A phenylalanine sits on a helix of the target, a bacterial YCII-related domain-containing protein, with an isoleucine one turn before it and a leucine one turn after. Charged residues and a threonine-rich loop border this hydrophobic strip. The binder is a 92-residue minibinder that meets the site mainly through its second helix. All structures and outcomes here are computed predictions, and none has been tested by experiment.

Target sequence: MKSIFIFILLLSVCLTYGQTKDTINLNPNYDQSLADKLGGDDYGMKSYFLVILKTGTNTTTDRELISQSFRGHLYNIDKLVREGKLIVVGPLGENTMNYRGIFILNNIKTIEEAKELLLSDPAIKNSFLDYDVISWYGSAALPEYLPYSDKIWKLKP

Starting binder sequence: SLSGGLIFNEADLEEYAKELIAYIKELIAAKKRYRSGEMSEEDYVKFMTENSRQLMKDLYVAEHLFDVLGKKNPTLKRLYKKIQRLARELRQ

Computed backbone of the complex, before any changes:
Amino acid sequence: MKSIFIFILLLSVCLTYGQTKDTINLNPNYDQSLADKLGGDDYGMKSYFLVILKTGTNTTTDRELISQSFRGHLYNIDKLVREGKLIVVGPLGENTMNYRGIFILNNIKTIEEAKELLLSDPAIKNSFLDYDVISWYGSAALPEYLPYSDKIWKLKP
Amino acid sequence: SLSGGLIFNEADLEEYAKELIAYIKELIAAKKRYRSGEMSEEDYVKFMTENSRQLMKDLYVAEHLFDVLGKKNPTLKRLYKKIQRLARELRQ
Repeated sequence: MKSIFIFILLLSVCLTYGQTKDTINLNPNYDQSLADKLGGDDYGMKSYFLVILKTGTNTTTDRELISQSFRGHLYNIDKLVREGKLIVVGPLGENTMNYRGIFILNNIKTIEEAKELLLSDPAIKNSFLDYDVISWYGSAALPEYLPYSDKIWKLKP
Repeated sequence: SLSGGLIFNEADLEEYAKELIAYIKELIAAKKRYRSGEMSEEDYVKFMTENSRQLMKDLYVAEHLFDVLGKKNPTLKRLYKKIQRLARELRQ
């Protein structure tokens, strides 16, 4: 509900601001070929899915099962990154909401497809992690950081 | 492991936490030797590559176990905060 209001407000402000200033110049840096390649709309934006990983309901203390599930979790992350479907991943800092980390999924068309993708993760399948999935409107250029990210590590994350 | 994958109690978790702390300190020490020139980059990368995935798994396991067993035990809370601080230090 709050996200819908924020989204609507942002769109309204952009459209209103542009219309009330008839002299607003076109973007001199606009590169149509790049915008088309990245799949950006007229604002240079596209839709992604944000996944918020959170504590699951499984309270077992079976160390081997926990370890196996999180080994598979890491393997699943590696797979989704290689497939180009997972472009942002990282743990969250300490918080009171039991949020553990985020994913940003790329080129996933429906929330149902996103949920199917997540079910292949053993930590999610075994309920060590739960998740929320929500549409996220972000820069179409977001994936362009990946080549630079790959140039700056000595130890593979 | 003390429990061999069975039910984990608070005493077992305390011992596990101390083992994990020692493990992270070993990795920090290797990083310090590398930065001081006492360890080659080749040896450092090989050592850390072999250990980074194991550490990541151990940190996930610890996070779960402390969430289940350690929330109301001040000693365990202090040990887990130390694990978190050492893990952040290792990343720096």

The calculations indicate that Tyr60Arg, in the binder's second helix, strongly disfavors complex formation relative to the starting design. The tyrosine lies against target Phe70, His73 and Leu74, whereas the arginine variant cannot be placed reliably on the target. A charged side chain probably suits this largely hydrophobic patch poorly. Tyr60 stays.

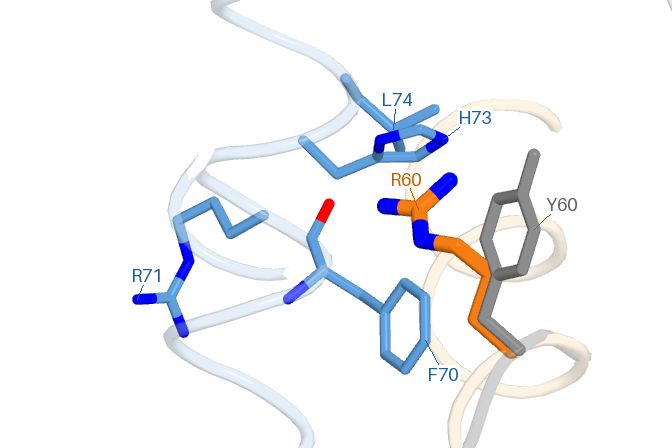
Tyr60Arg laid onto the earlier design's pose near target Phe70, Arg71, His73 and Leu74, with the old side chain gray, the new one orange and target residues blue. These views use one predicted model apiece and draw its polar contacts as dashes; the description keeps to bonds found in a majority of the models.

Under Phe8Met, in the binder's N-terminal loop, the interface is predicted to become much stronger. The phenylalanine only grazes target Thr61, while the methionine forms backbone hydrogen bonds with it and rests against target Arg63. Binder Leu6 gains a backbone hydrogen bond to target Arg63, and binder Ile7 and Val68 meet target Asp62 and Thr61, respectively. The flexible, nonpolar side chain may let the two backbones settle together. Met8 is carried forward.

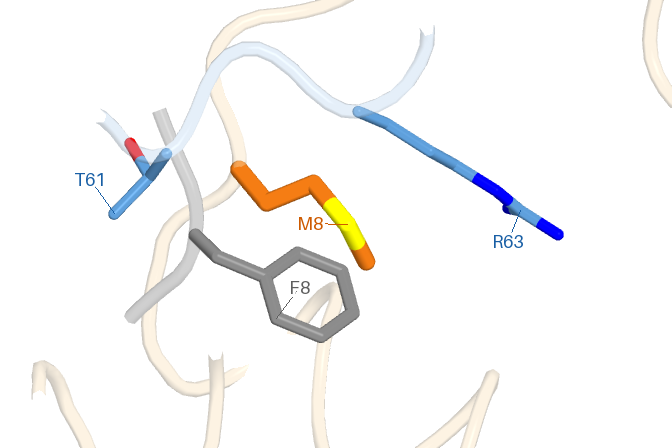
Phe8Met beside target Thr61 and Arg63.

Following Leu6Gly in the same loop, the target is expected to be bound about as well as by the best design so far. The hydrogen bond to target Arg63 runs between backbones and survives removal of the side chain, which likely explains the tolerance. Leu6 stays.

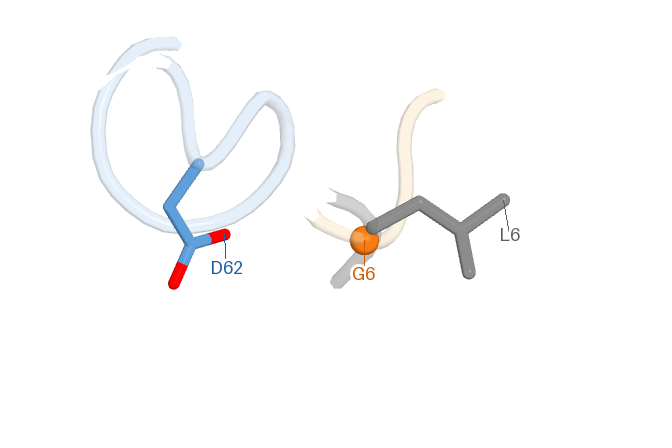
Leu6Gly beside target Asp62.

The calculations indicate that Leu6Lys is roughly neutral toward complex formation. Lysine keeps the same backbone bond to target Arg63, again suggesting that this position contributes mostly through its main chain. The substitution is not kept.

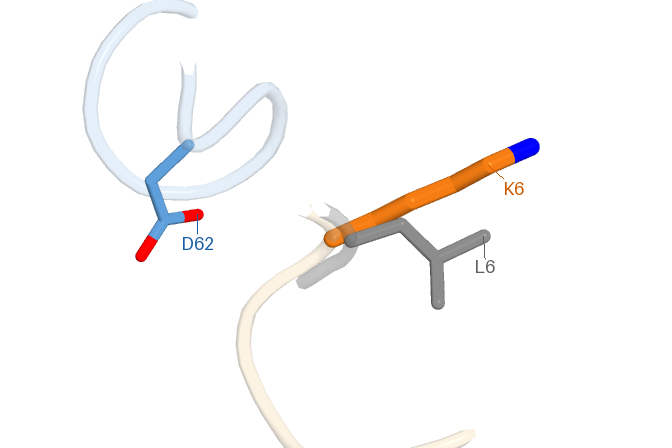
Leu6Lys beside target Asp62.

Under Met8Gln, the modelled interface becomes much weaker. Glutamine holds no lasting contact where methionine engages target Thr61 and Arg63. Binder Leu6 and Ile7 let go of target Arg63 and Asp62, and binder Lys57 stops packing against target Ser67. Glutamine resembles methionine in length and flexibility, so its polar tip is the likely difficulty. Met8 stays.

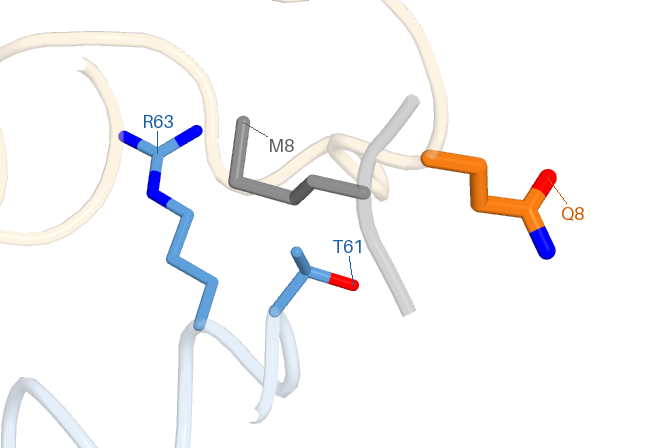
Met8Gln with target Thr61 and Arg63.

Following Tyr16Asp in the binder's first helix, predicted binding is about level with the best design so far. The ring's packing against target Arg63 gives way to a salt bridge with the same residue, and one interaction plausibly offsets the other. Tyr16 is retained.

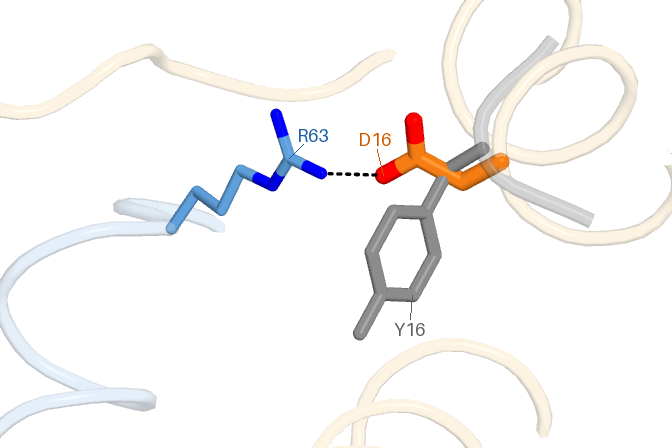
Tyr16Asp beside target Arg63.

The calculations indicate that Tyr34Thr in the first helix, with Met48Gly and Glu63Gln in the second, has little net effect on complex formation. Target Lys154 loses its hydrogen bond from binder Tyr34 and its packing with binder Glu41, and the new glycine hardly reaches target Leu155. The glutamine still touches target Arg100, whose salt bridge passes to binder Asp67. Either the lost contacts matter little or the new bridge compensates. None of the three substitutions is kept.

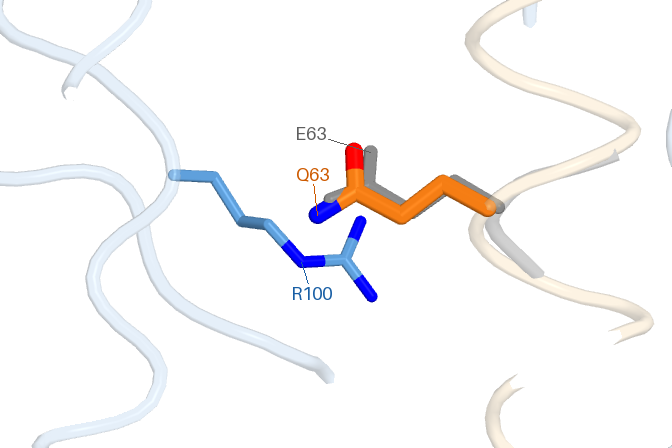
Glu63Gln beside target Arg100.

Under Tyr44Phe in the second helix, the interface is predicted to become neither stronger nor weaker. Both rings lean on target Leu155, so the hydroxyl appears dispensable. Tyr44 stays.

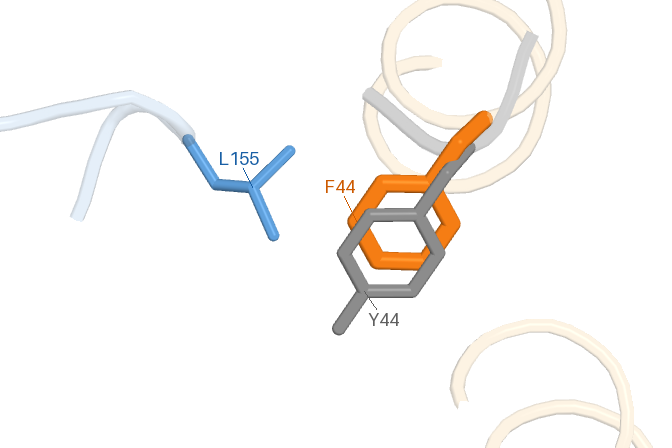
Tyr44Phe beside target Leu155.

Following Lys57Phe, Tyr60Val and Val61Tyr, all in the second helix, the target is expected to be bound far worse than by the best design so far. Binder Phe57 trades the lysine's hydrogen bond to target Ser67 for packing across target Phe70, Arg71 and Leu74. Binder Val60 keeps target Phe70 but loses His73 and Leu74, while binder Tyr61 keeps target Ile66 and exchanges Ser67 for Arg63.

Target Arg63 also picks up binder Ser3 and Asp58, and binder Leu6, Ile7 and Met8 lose contacts along the target's Thr61 to Arg63 stretch. The bulkier residue at binder position 61 may displace the loop, and valine may be too small at 60, but the variant cannot separate these effects. It is set aside.

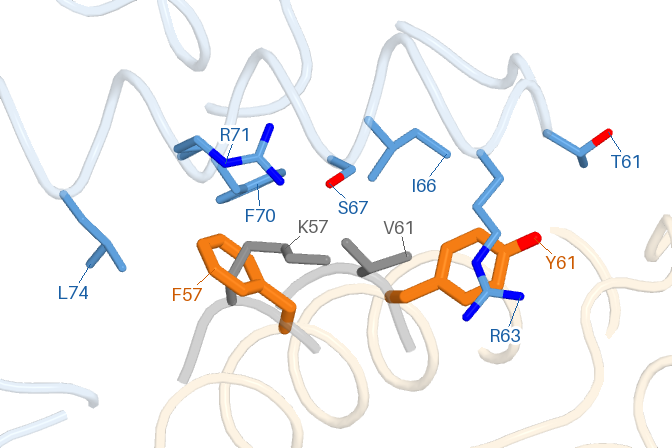
Lys57Phe and Val61Tyr among target Thr61, Arg63, Ile66, Ser67, Phe70, Arg71 and Leu74.

The calculations indicate that Ser3Lys, near the binder's N-terminus, neither favors nor disfavors complex formation. Neither residue stays in contact with the target, so the added charge seems to have no partner. Ser3 stays.

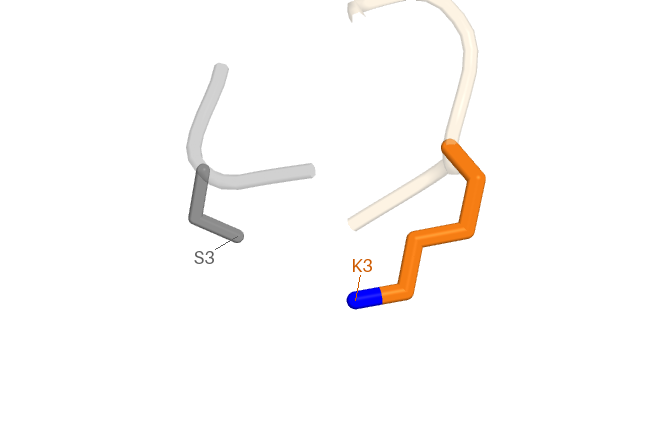
Ser3Lys with the old binder laid onto the new pose and no target residue near enough to draw.

Under Tyr16Phe, Glu63Arg and Val68Glu together, the interface is predicted to become far weaker. No dependable arrangement of the complex emerges, so only the old contacts offer clues. Binder Tyr16 rests on target Arg63, binder Glu63 pairs with target Arg100, and binder Val68, late in the second helix, covers target Thr59 and Thr61. Repulsion from Arg100 and a carboxylate pressed against the threonines are both possible causes. The variant is dropped.

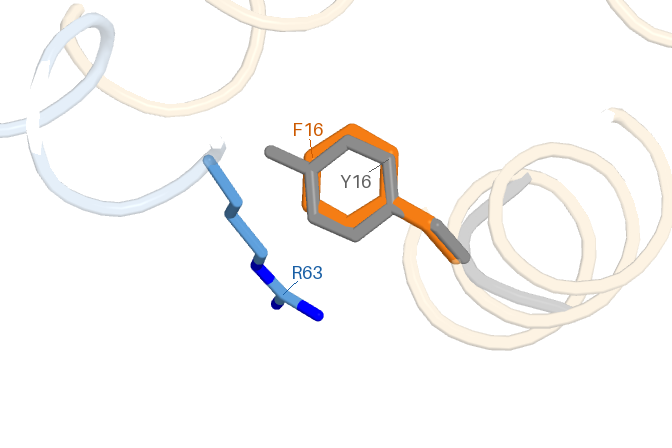
Tyr16Phe beside target Arg63, with the variant laid onto the earlier design's pose.

Following Tyr16Phe alone, the target is predicted to be bound about as well as by the best design so far. The ring still lies against target Arg63, although binder Val68 slips off target Thr61. This shifts suspicion for the previous result toward Glu63Arg, Val68Glu or the combination. Tyr16 stays.

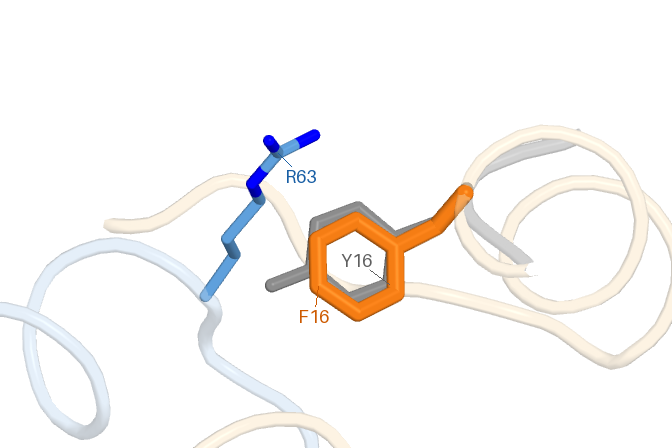
Tyr16Phe beside target Arg63.

The calculations indicate that Lys57Glu favors complex formation. The lysine holds a positive charge close to target Arg71, whereas glutamate forms a salt bridge with that arginine and preserves the hydrogen bond to target Ser67. Replacing repulsion with attraction is the likely source of the gain. Glu57 joins Met8 in the best design so far.

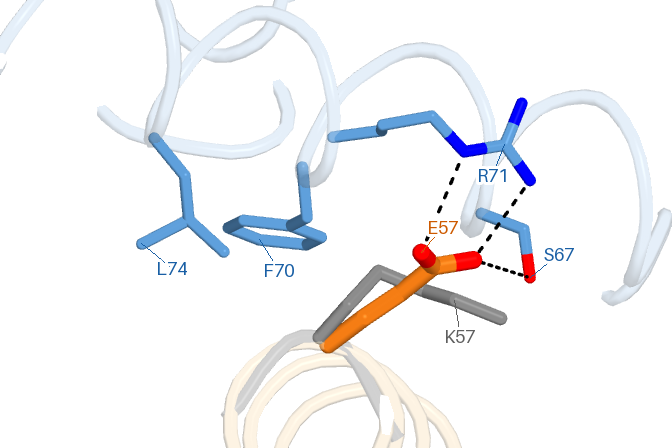
Lys57Glu with target Ser67, Phe70, Arg71 and Leu74.

Under His64Tyr in the second helix, the computed strength of the interface is about unchanged. Histidine hydrogen-bonds to the backbone of target Thr60 and sits against Ile66 and Phe128. Tyrosine keeps these partners, adds bonds to the backbone of target Asn58 and Thr59, and reaches Phe70, while binder Asp67 pairs with target Arg100. However, binder Glu57 and Val61 lose contacts with target Ser67, and binder Leu65 leaves target Thr61. The gains and losses may cancel. His64 stays.

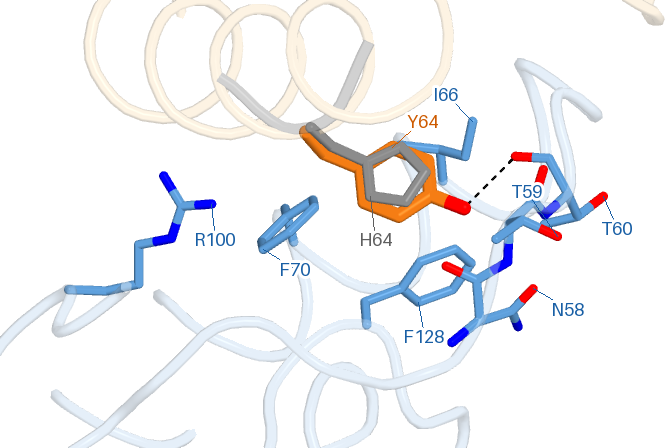
His64Tyr among target Asn58, Thr59, Thr60, Ile66, Phe70, Arg100 and Phe128.

Following Arg53Gly, earlier in that helix, expected binding roughly matches the best design so far. The salt bridge to target Asp78 disappears, and glycine only brushes target Leu74. The contacts do not explain the tolerance, though salt bridges open to water often contribute little. Arg53 is retained.

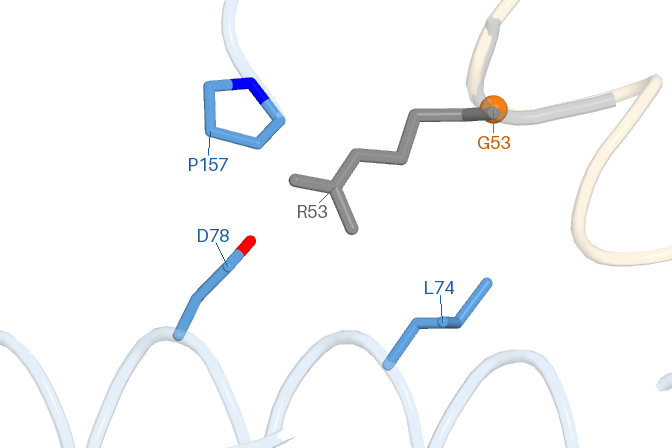
Arg53Gly with target Leu74, Asp78 and Pro157.

The calculations indicate that Glu57Val, Tyr60Leu and Glu63Arg together favor complex formation. Binder Val57 still lies against target Arg71 but gives up the salt bridge and the hydrogen bond to target Ser67. Binder Leu60 keeps target Phe70 and Leu74 while losing His73. Binder Arg63 touches target Arg100, putting like charges where there was a salt bridge. Elsewhere, binder Gln54 gains a hydrogen bond to target Arg71, and binder Arg53 settles against target Leu74.

A better nonpolar fit along the target helix may outweigh the lost charge pairs, but no single substitution can take the credit. All three are carried forward. Since Glu63Arg is tolerated here, Val68Glu becomes the leading suspect in the earlier variant containing both, although the surrounding residues differ.

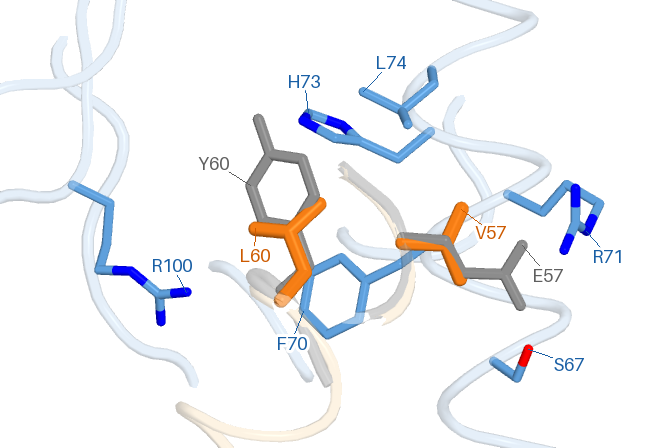
Tyr60Leu and Glu57Val with target Ser67, Phe70, Arg71, His73, Leu74 and Arg100.

Under Leu65Thr in the second helix, the interface is predicted to become much weaker. Leucine spans target Thr61 and Ile66, while the shorter, more polar threonine scarcely reaches Ile66. Binder His64 shifts from target Thr59 and Thr60 toward Asn58 and Phe70, and target Thr61 loses binder Val68 while gaining binder Ile7. The leucine probably both fills this space and keeps its neighbors aligned with the target loop. Leu65 stays.

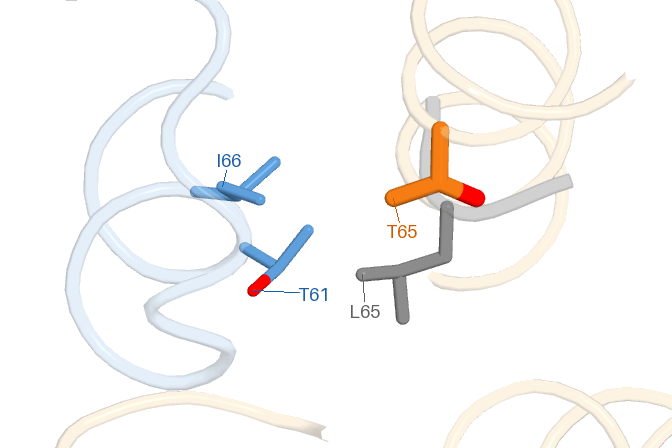
Leu65Thr with target Thr61 and Ile66.

The best design overall carries Phe8Met, Lys57Val, Tyr60Leu and Glu63Arg relative to the start. It is predicted to bind far better than the starting design, and its interface is modelled with confidence.

Final binder sequence: SLSGGLIMNEADLEEYAKELIAYIKELIAAKKRYRSGEMSEEDYVKFMTENSRQLMVDLLVARHLFDVLGKKNPTLKRLYKKIQRLARELRQ

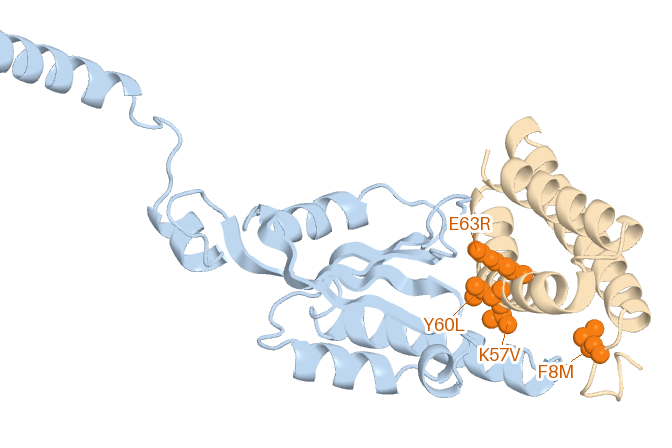
The whole final complex, with the target pale blue, the binder pale orange and the side chains that differ from the start as orange spheres.

The predictions favor a binder that lays nonpolar side chains along target Ile66, Phe70 and Leu74 and pairs a loop backbone with target Thr61 and Arg63. In that loop, binder position 8 does best with flexible, nonpolar methionine, and fares far worse with phenylalanine or glutamine. On the second helix, position 60 suits a sizeable hydrophobic residue, leucine or tyrosine, and position 65 favors leucine. Position 57, facing target Arg71, prefers glutamate to lysine and accepts valine in the company of binder Leu60 and Arg63. At position 64, either histidine or tyrosine supplies a ring that hydrogen-bonds to the target loop.

Binder positions 3, 6, 16, 44 and 53 tolerate the single substitutions tried, and the contacts with target Lys154 and Leu155 appear secondary. The predictions argue against arginine at binder position 60, a small polar residue at 65 and a positive charge at 57. With less certainty, because the evidence comes from combined substitutions, they also argue against glutamate at 68 and against aromatic residues at 57 and 61 flanking a valine at 60.